Designing a minibinder against a DUF2493 protein

The starting design was a 77-residue minibinder that rested two helices and a short strand against the target, a DUF2493 domain-containing protein from Rhodocyclales. All structures and outcomes here come from computation, not measurement.

Target: MRVIIAGSRAATNEQVLKALGSCPWSGLISCVVCGGARGADEFGAEWAREHKLEVAMYPADWKRYGRRAGPMRNKLMAENADGLIAVWDGGSRGTLNMLDTALQLGLRIFLLRTDLALFWEAPASGVREEAWEFAEERAAIMEFAGDLDTQQAELQAGLEARQRYAPPTINGDEK

Starting binder: MSFAERIFMKLLIYGFPSVDELIEEVKKHAPEEDKEELLRLLEKQRKKAGRKMTKEDLEELREFFREFGVRIGPVNV

The predicted pose of the binder on its target:
Amino acid sequence: MRVIIAGSRAATNEQVLKALGSCPWSGLISCVVCGGARGADEFGAEWAREHKLEVAMYPADWKRYGRRAGPMRNKLMAENADGLIAVWDGGSRGTLNMLDTALQLGLRIFLLRTDLALFWEAPASGVREEAWEFAEERAAIMEFAGDLDTQQAELQAGLEARQRYAPPTINGDEK
Amino acid sequence: MSFAERIFMKLLIYGFPSVDELIEEVKKHAPEEDKEELLRLLEKQRKKAGRKMTKEDLEELREFFREFGVRIGPVNV
Repeated sequence: MRVIIAGSRAATNEQVLKALGSCPWSGLISCVVCGGARGADEFGAEWAREHKLEVAMYPADWKRYGRRAGPMRNKLMAENADGLIAVWDGGSRGTLNMLDTALQLGLRIFLLRTDLALFWEAPASGVREEAWEFAEERAAIMEFAGDLDTQQAELQAGLEARQRYAPPTINGDEK
Repeated sequence: MSFAERIFMKLLIYGFPSVDELIEEVKKHAPEEDKEELLRLLEKQRKKAGRKMTKEDLEELREFFREFGVRIGPVNV
């Protein structure tokens, strides 16, 4: 599965790792979608590299789009992802925009509110719900068959779901 | 996600400034059996619109929304 890891610039690596460890579906992650910001974005990309996962970079084009660059990049990320893990201090407007965009596009969400010391989850909807259900069922089958342990089964299931279910694109798929 | 969970989600993300908009959403779209209780809760929150949500505010909301099957887990740092 392709998952955005985003959050406040003040988010620590410890907080990002806590969100990943608390998230019940983090094992299904096969690609981290990264916006290139400091803080949670950077720590999410580092975590992915340490776990030998793909990192898809979506930098904002501030020179071309000015203040709209961040929201435009966030929409592009959400259109190319299945889920969001957000580490949010309750105040960051960039993280609020990412959350709002992910909710509108039906992404699966795991939110850590660092200011309130709690987490919240939202289920995926639409075609993304089907992709997550496929991945979870596929991981369970591979683990039950005894050929793969839980970690291997989840990683492989996330890769297979990614190939079967393409997220929507901005302007249709030319390639 | 239930209607009640959607209302709680919006309070969690947008805070007390969203209360007036949420009241209108409940009036228009809430299941009839839930409408009175949700409106009563949101009207109680209206006076908080000028301030940030605290842990105490959150615990009050968690307890209320638990009756609607809404689940929030604690995070140990």

In the binder's first helix, Met9, Leu12, Ile13 and Tyr14 met a surface that included target Trp88, Leu96, Leu103 and Trp120. From the fourth helix, Lys55 and Leu58 reached target Leu116. Near the binder's C-terminus, Gly73 and Val75 made backbone hydrogen bonds with target Phe119 and Ala117. Every mutation below is in the binder.

Round 1 tried Leu12Gln/Lys55Trp. Leu12 had lain against target Arg113 and Trp120, and Lys55 against target Leu116. Predicted binding deteriorated. No reliable placement emerged for this variant. Polar glutamine may suit the tryptophan surface poorly, but the bulky new Trp55 could also be responsible.

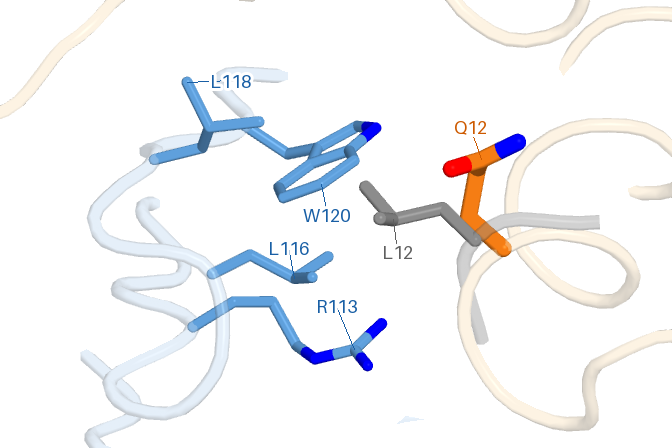
Leu12Gln, with the old side chain in gray, the new one in orange, and target Arg113, Leu116, Leu118 and Trp120 in blue. These views use one predicted model apiece and draw its polar contacts as dashes; the description keeps to bonds found in a majority of the models.

Round 2 tested Glu37Ala/Leu58Met. Glu37, in the third helix, had no lasting contact with the target, while Leu58 touched target Leu116 and Leu118. Modeling suggested a large gain in affinity, and this became the best design so far. Met58 met the same two leucines, and Ala37 stayed clear. Flexible methionine may fit that nonpolar patch better, though the contacts do not explain the gain.

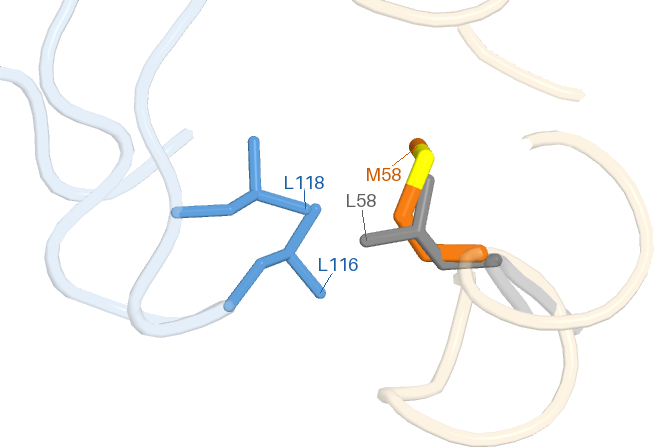
Leu58Met beside target Leu116 and Leu118.

Round 3 introduced Ile13Thr/Gly73Leu. Ile13 had grazed target Trp88, Leu96, Leu103 and Leu111, and Gly73 had paired with the backbone of target Phe119. Predicted binding was much weaker than that of the best design so far. The binder could not be placed with confidence. Threonine brings a hydroxyl to an oily patch, and leucine might strain the strand pairing.

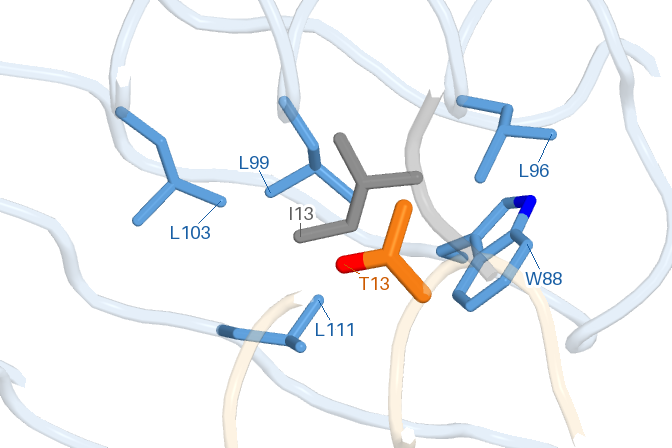
Ile13Thr with target Trp88, Leu96, Leu99, Leu103 and Leu111.

Round 4 made Lys55Arg/Arg71Ile. Lys55 had leaned on target Leu116, and Arg71, just before the binder's strand, had brushed target Trp120. By prediction, the pair appeared neutral and was not kept. Arg55 held the leucine contact and hydrogen-bonded to the backbone of target Asp115, while Ile71 made no regular contact. An added hydrogen bond need not help, since it replaces bonds to water.

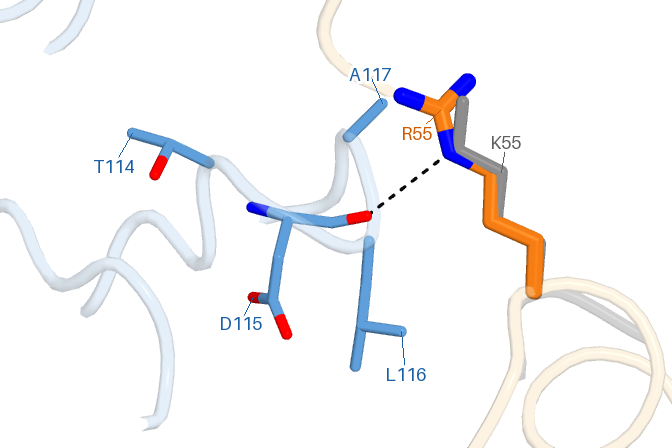
Lys55Arg near target Asp115 and Leu116.

Round 5 tried Ile13Met/Tyr14Arg. Ile13 had sat loosely at the patch around target Trp88, while Tyr14 covered target Leu96 and hydrogen-bonded to target Asp100. Computed binding deteriorated sharply. Met13 met target Leu99 and Asp100, and Arg14 formed a salt bridge with that aspartate. However, the ring's contact with target Leu96 vanished, as did those of Leu12 with target Leu111 and Met58 with target Leu116. The salt bridge probably could not repay the lost nonpolar contact.

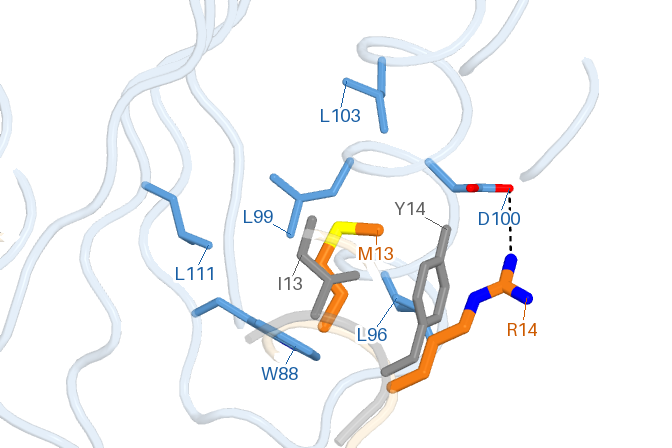
Ile13Met and Tyr14Arg near target Leu96, Leu99 and Asp100.

Round 6 combined Lys55Ala/Gly73Leu/Val75Ile/Asn76Met. Lys55 had touched target Leu116, and Gly73 and Val75 had supplied the backbone pairing. Val75 also contacted target Lys18, Leu112, Leu118 and Phe119, and Asn76 grazed that lysine. Modeling suggested a large loss of affinity. The pairing survived, Leu73 and Ile75 added contacts, and Met76 bonded through its backbone to target Lys18, but Ala55 scarcely reached its leucine. Larger side chains along the strand may have fitted awkwardly.

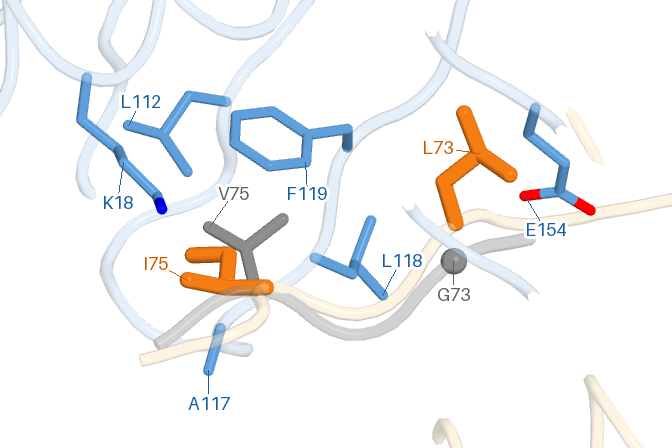
Val75Ile and Gly73Leu near target Lys18, Ala117 and Phe119, with the old binder laid onto the new pose.

Round 7 tested Leu12Phe/Met58Asp. Leu12 had contacted target Leu111, Arg113 and Trp120, and Met58 target Leu116 and Leu118. This variant's predicted binding was far weaker than that of the best design so far. No dependable complex was obtained. Burying a charged aspartate against two leucines is a plausible cause, although Phe12 may have contributed.

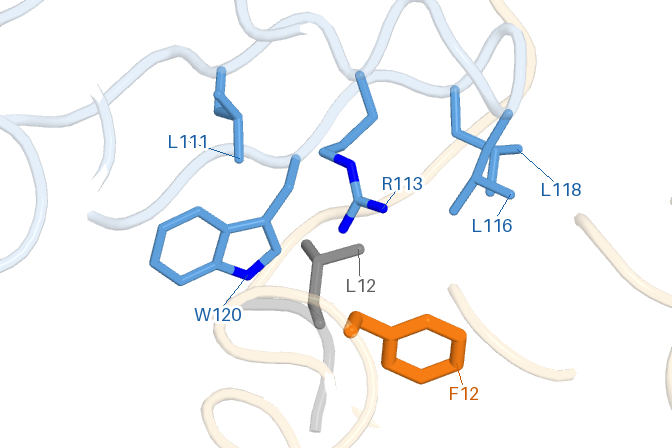
Leu12Phe among target Leu111, Arg113 and Trp120.

Round 8 introduced Met9Ala/Val75Ala. Met9 had rested on target Leu103 and Trp120, and Val75 on target Lys18, Leu112, Leu118 and Phe119. The pair appeared to boost predicted binding greatly, giving a new best design so far. Ala9 kept both partners. Ala75 kept its backbone bond and touched target Ala117, Leu118 and Phe119. Elsewhere, Met1 reached target Leu103, and Ile13 settled onto target Leu96 and Leu99. One or both smaller side chains probably let the binder seat more closely.

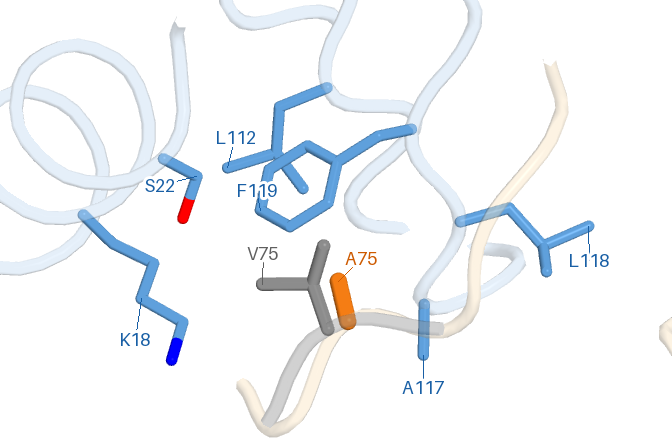
Val75Ala beside target Ala117, Leu118 and Phe119.

Round 9 made Met1Val/Met53Trp/Lys55Leu/Asn76Trp. Met1 had touched target Leu103, Met53 and Lys55 lay by target Leu116, and Asn76 skimmed target Lys18. Predicted binding deteriorated greatly. Val1 met target Pro123 instead of the leucine, Leu55 kept its partner, and neither tryptophan made more than glancing contact. The rings probably added nonpolar surface without burying it against the target.

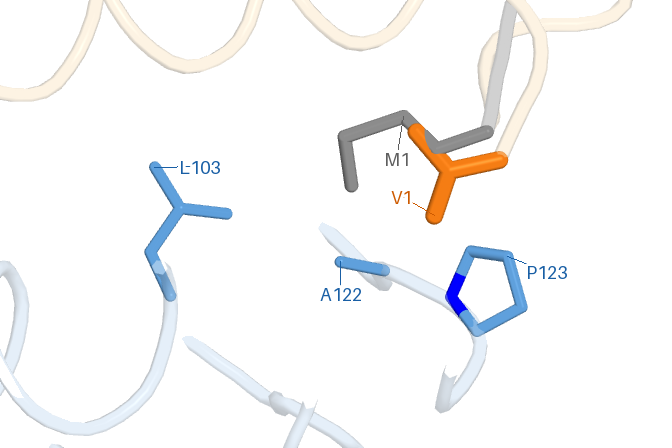
Met1Val with target Leu103, Ala122 and Pro123.

Round 10 tried Ile13Leu/Ile72Phe/Pro74Phe/Asn76Asp. Ile13 had contacted target Leu96 and Leu99, and Ile72 target Leu118. Pro74 had grazed the target's strand, and Asn76 target Lys18. Modeling suggested that the binder retained its affinity, and the mutations were set aside. Leu13 also reached target Trp88 and Leu103, both phenylalanines met target Leu118, and Phe72 added target Trp120. Contacts lost by Leu12, Lys55 and Ala75 may have offset these gains.

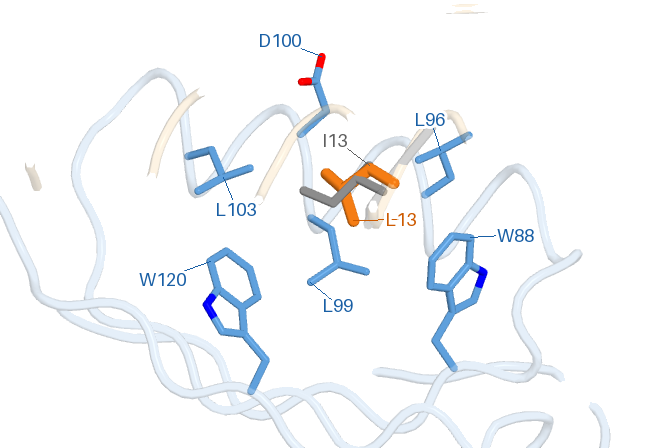
Ile13Leu among target Trp88, Leu96, Leu99 and Leu103.

Round 11 tested Glu5Asn/Phe64Val. Glu5, in the first helix, had lightly touched target Trp120, Glu121 and Pro123, while Phe64, in the fourth, had no persistent target contact. Computed binding was weaker than that of the best design so far. Asn5 remained peripheral and Val64 stayed off the interface, so the contacts leave the loss unexplained. Removing the ring may have loosened the binder's own fold.

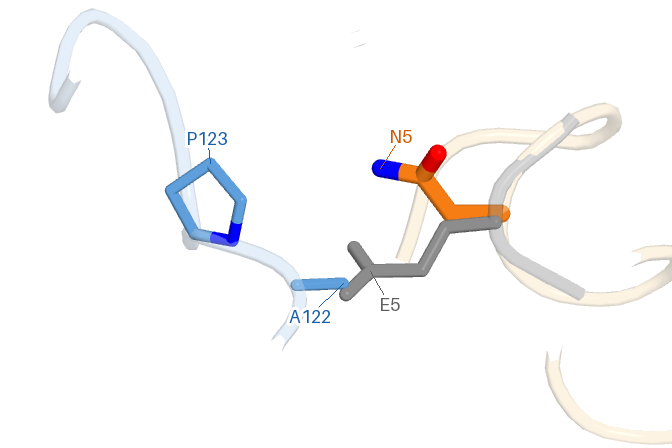
Glu5Asn near target Ala122 and Pro123, with the old binder laid onto the new pose.

Round 12 introduced Met58Tyr/Arg71Tyr. Met58 had covered target Leu116 and Leu118, and Arg71 by now formed a salt bridge and a backbone hydrogen bond with target Glu121. The pair appeared to compromise predicted binding severely. The binder shifted: Tyr58 kept both leucines and hydrogen-bonded to target Arg113, but Tyr71 left target Glu121 for target Trp132. Losing that anchor may have mattered, although isoleucine had been tolerated there before it formed.

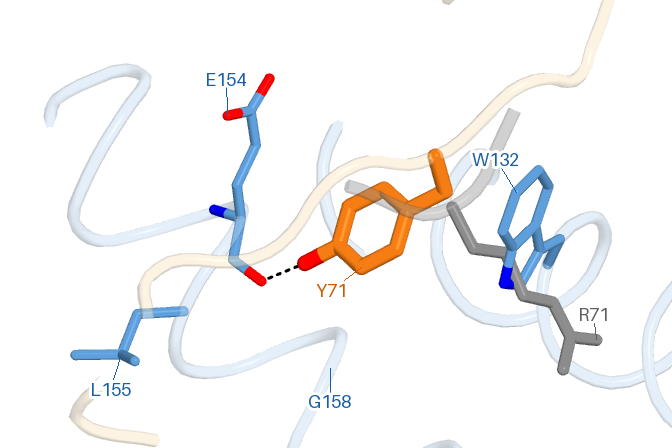
Arg71Tyr near target Trp132, with the old binder laid onto the new pose.

Round 13 combined Phe8Asn/Ile13Asn/Pro74Asn/Ala75Ser. Phe8 had lain on target Trp120, Ile13 on target Leu96 and Leu99, and Pro74 and Ala75 along target residues 117 to 119. Predicted binding deteriorated drastically, and the binder's position became uncertain. Four polar replacements likely cost much of the benefit of burying nonpolar surface.

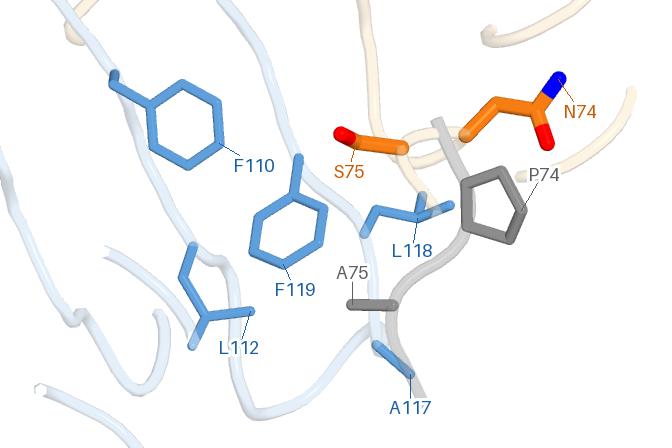
Ala75Ser and Pro74Asn near target Ala117, Leu118 and Phe119, with the variant laid onto the earlier design's pose.

Round 14 made Leu12Tyr/Thr54Leu. Leu12 had met target Leu111, Arg113 and Trp120, and Thr54, in a loop, had brushed target Leu116. Modeling suggested essentially unchanged affinity, so neither mutation was kept. Tyr12 preserved the old contacts, added target Leu116 and hydrogen-bonded to the backbone of target Leu118, while Leu54 stayed marginal. A ring could evidently fit here, but Ile13 traded target Leu96 and Leu99 for Trp88, perhaps canceling any benefit.

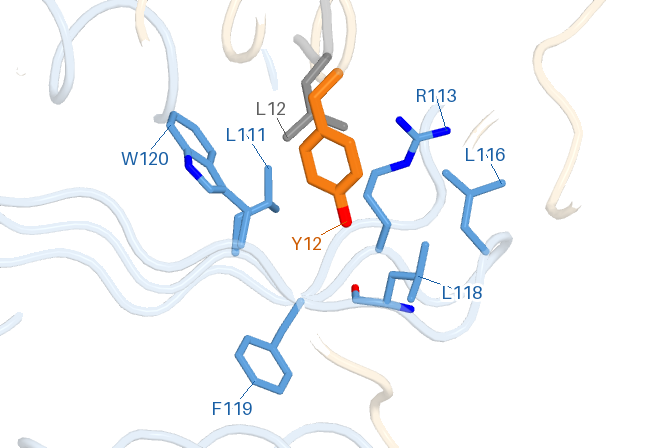
Leu12Tyr with target Arg113, Leu116, Leu118 and Trp120.

Round 15 tried Glu5Arg/Leu12Phe/Ile13Thr/Ile72Trp. Glu5 had grazed target Trp120, Leu12 had rested on it, Ile13 had met target Leu96 and Leu99, and Ile72 target Leu118. Predicted binding was far weaker than that of the best design so far, with no trustworthy binding mode. Polar Thr13 was again a suspect. Since tyrosine had fitted at position 12, size alone seems unlikely to explain any harm from Phe12.

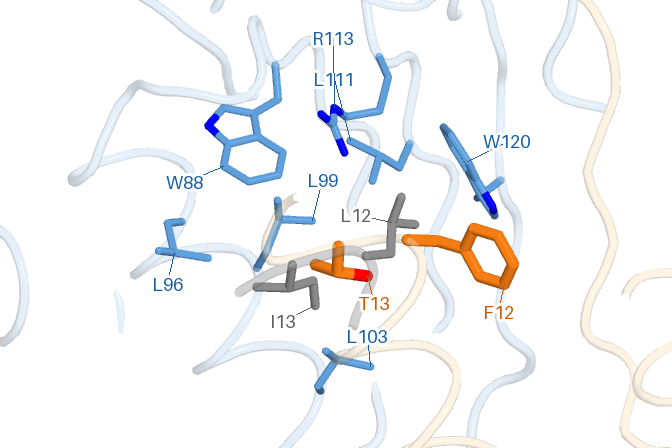
Ile13Thr and Leu12Phe near target Trp88, Leu96, Leu111 and Trp120.

Round 16 tested Ile13Leu/Pro17Ser/Met53Val/Pro74Phe. Ile13 had contacted target Leu96 and Leu99, Pro17 lay off the interface in the second helix, Met53 skimmed target Leu116, and Pro74 skimmed the target's strand. The set appeared to boost predicted binding and became the best design so far. Leu13 added target Trp88, Phe74 rested on target Leu118, and Met1 and Glu5 engaged target Trp120, although Leu12, Tyr14 and Lys55 each lost a contact. Fuller nonpolar coverage may have helped, but Leu13 and Phe74 also appeared in neutral round 10, so the accompanying mutations probably mattered.

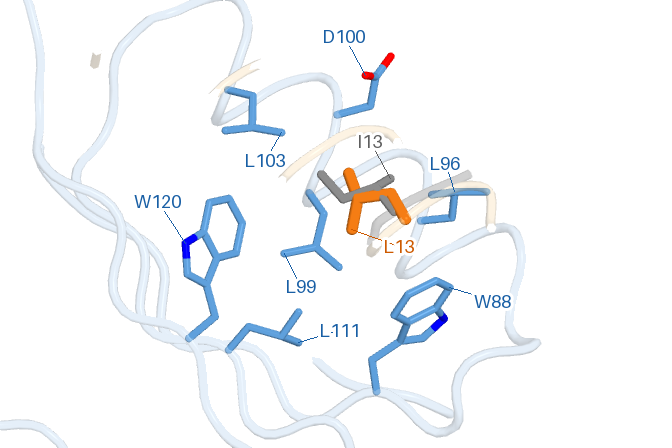
Ile13Leu beside target Trp88, Leu96 and Leu99.

Round 17 introduced Glu5Asn/Arg62Ala. Glu5 had hydrogen-bonded to target Trp120, while Arg62, in the fourth helix, made no sustained target contact. Computed binding remained comparable, and the pair was not adopted. Asn5 kept the hydrogen bond and also lay against the ring. This tolerance hints that Phe64Val caused the loss in round 11, though the starting points differed.

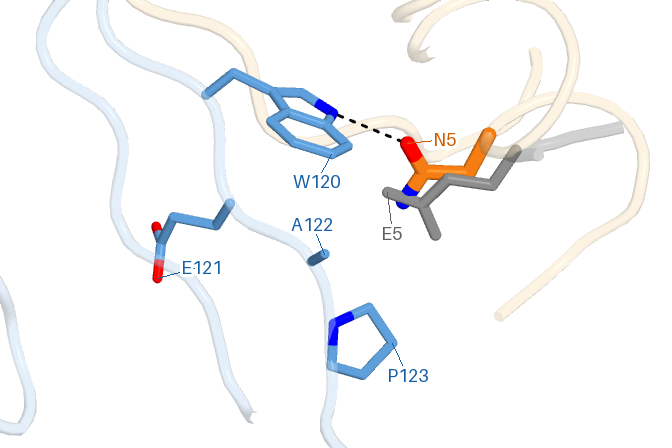
Glu5Asn near target Trp120 and Pro123.

The overall best design came from round 16 and carried Met9Ala/Ile13Leu/Pro17Ser/Glu37Ala/Met53Val/Leu58Met/Pro74Phe/Val75Ala. Its interface was modeled with confidence, and its predicted binding far exceeded that of the start.

Final binder: MSFAERIFAKLLLYGFSSVDELIEEVKKHAPEEDKEALLRLLEKQRKKAGRKVTKEDMEELREFFREFGVRIGFANV

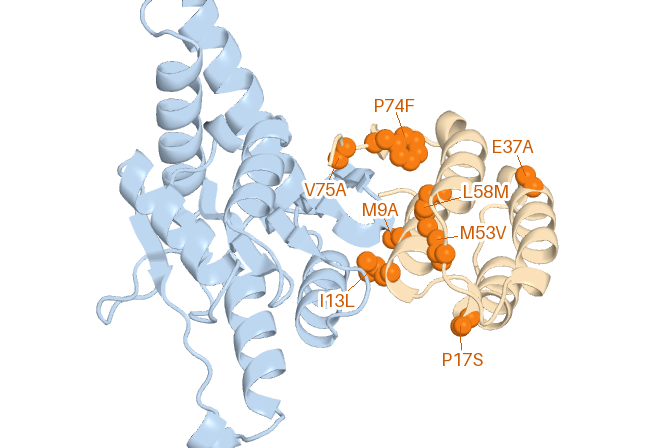
The whole final complex, with the target in pale blue, the binder in pale orange and side chains that differ from the start as orange spheres.

The predictions favored a binder that covered the target's nonpolar surface and paired with its strand, though no mutation was tested alone. Binder Met1, Phe8, Ala9 and Leu12 surrounded target Trp120, with glutamate or asparagine at position 5 hydrogen-bonding to it. Binder position 13 suited leucine or isoleucine against target Leu96 and Leu99, with Tyr14 alongside. Target Leu118 was best served by nonpolar binder residues, here Met58, Ile72 and Phe74. Binder Arg71, Gly73 and Ala75 paired their backbones with target Glu121, Phe119 and Ala117, the arginine adding a salt bridge.

The predictions also favored keeping binder positions 9, 73 and 75 small. They argued against polar or charged side chains at binder positions 8, 13 and 58, against tryptophans at the rim, and against trading nonpolar contact for a new salt bridge or hydrogen bond.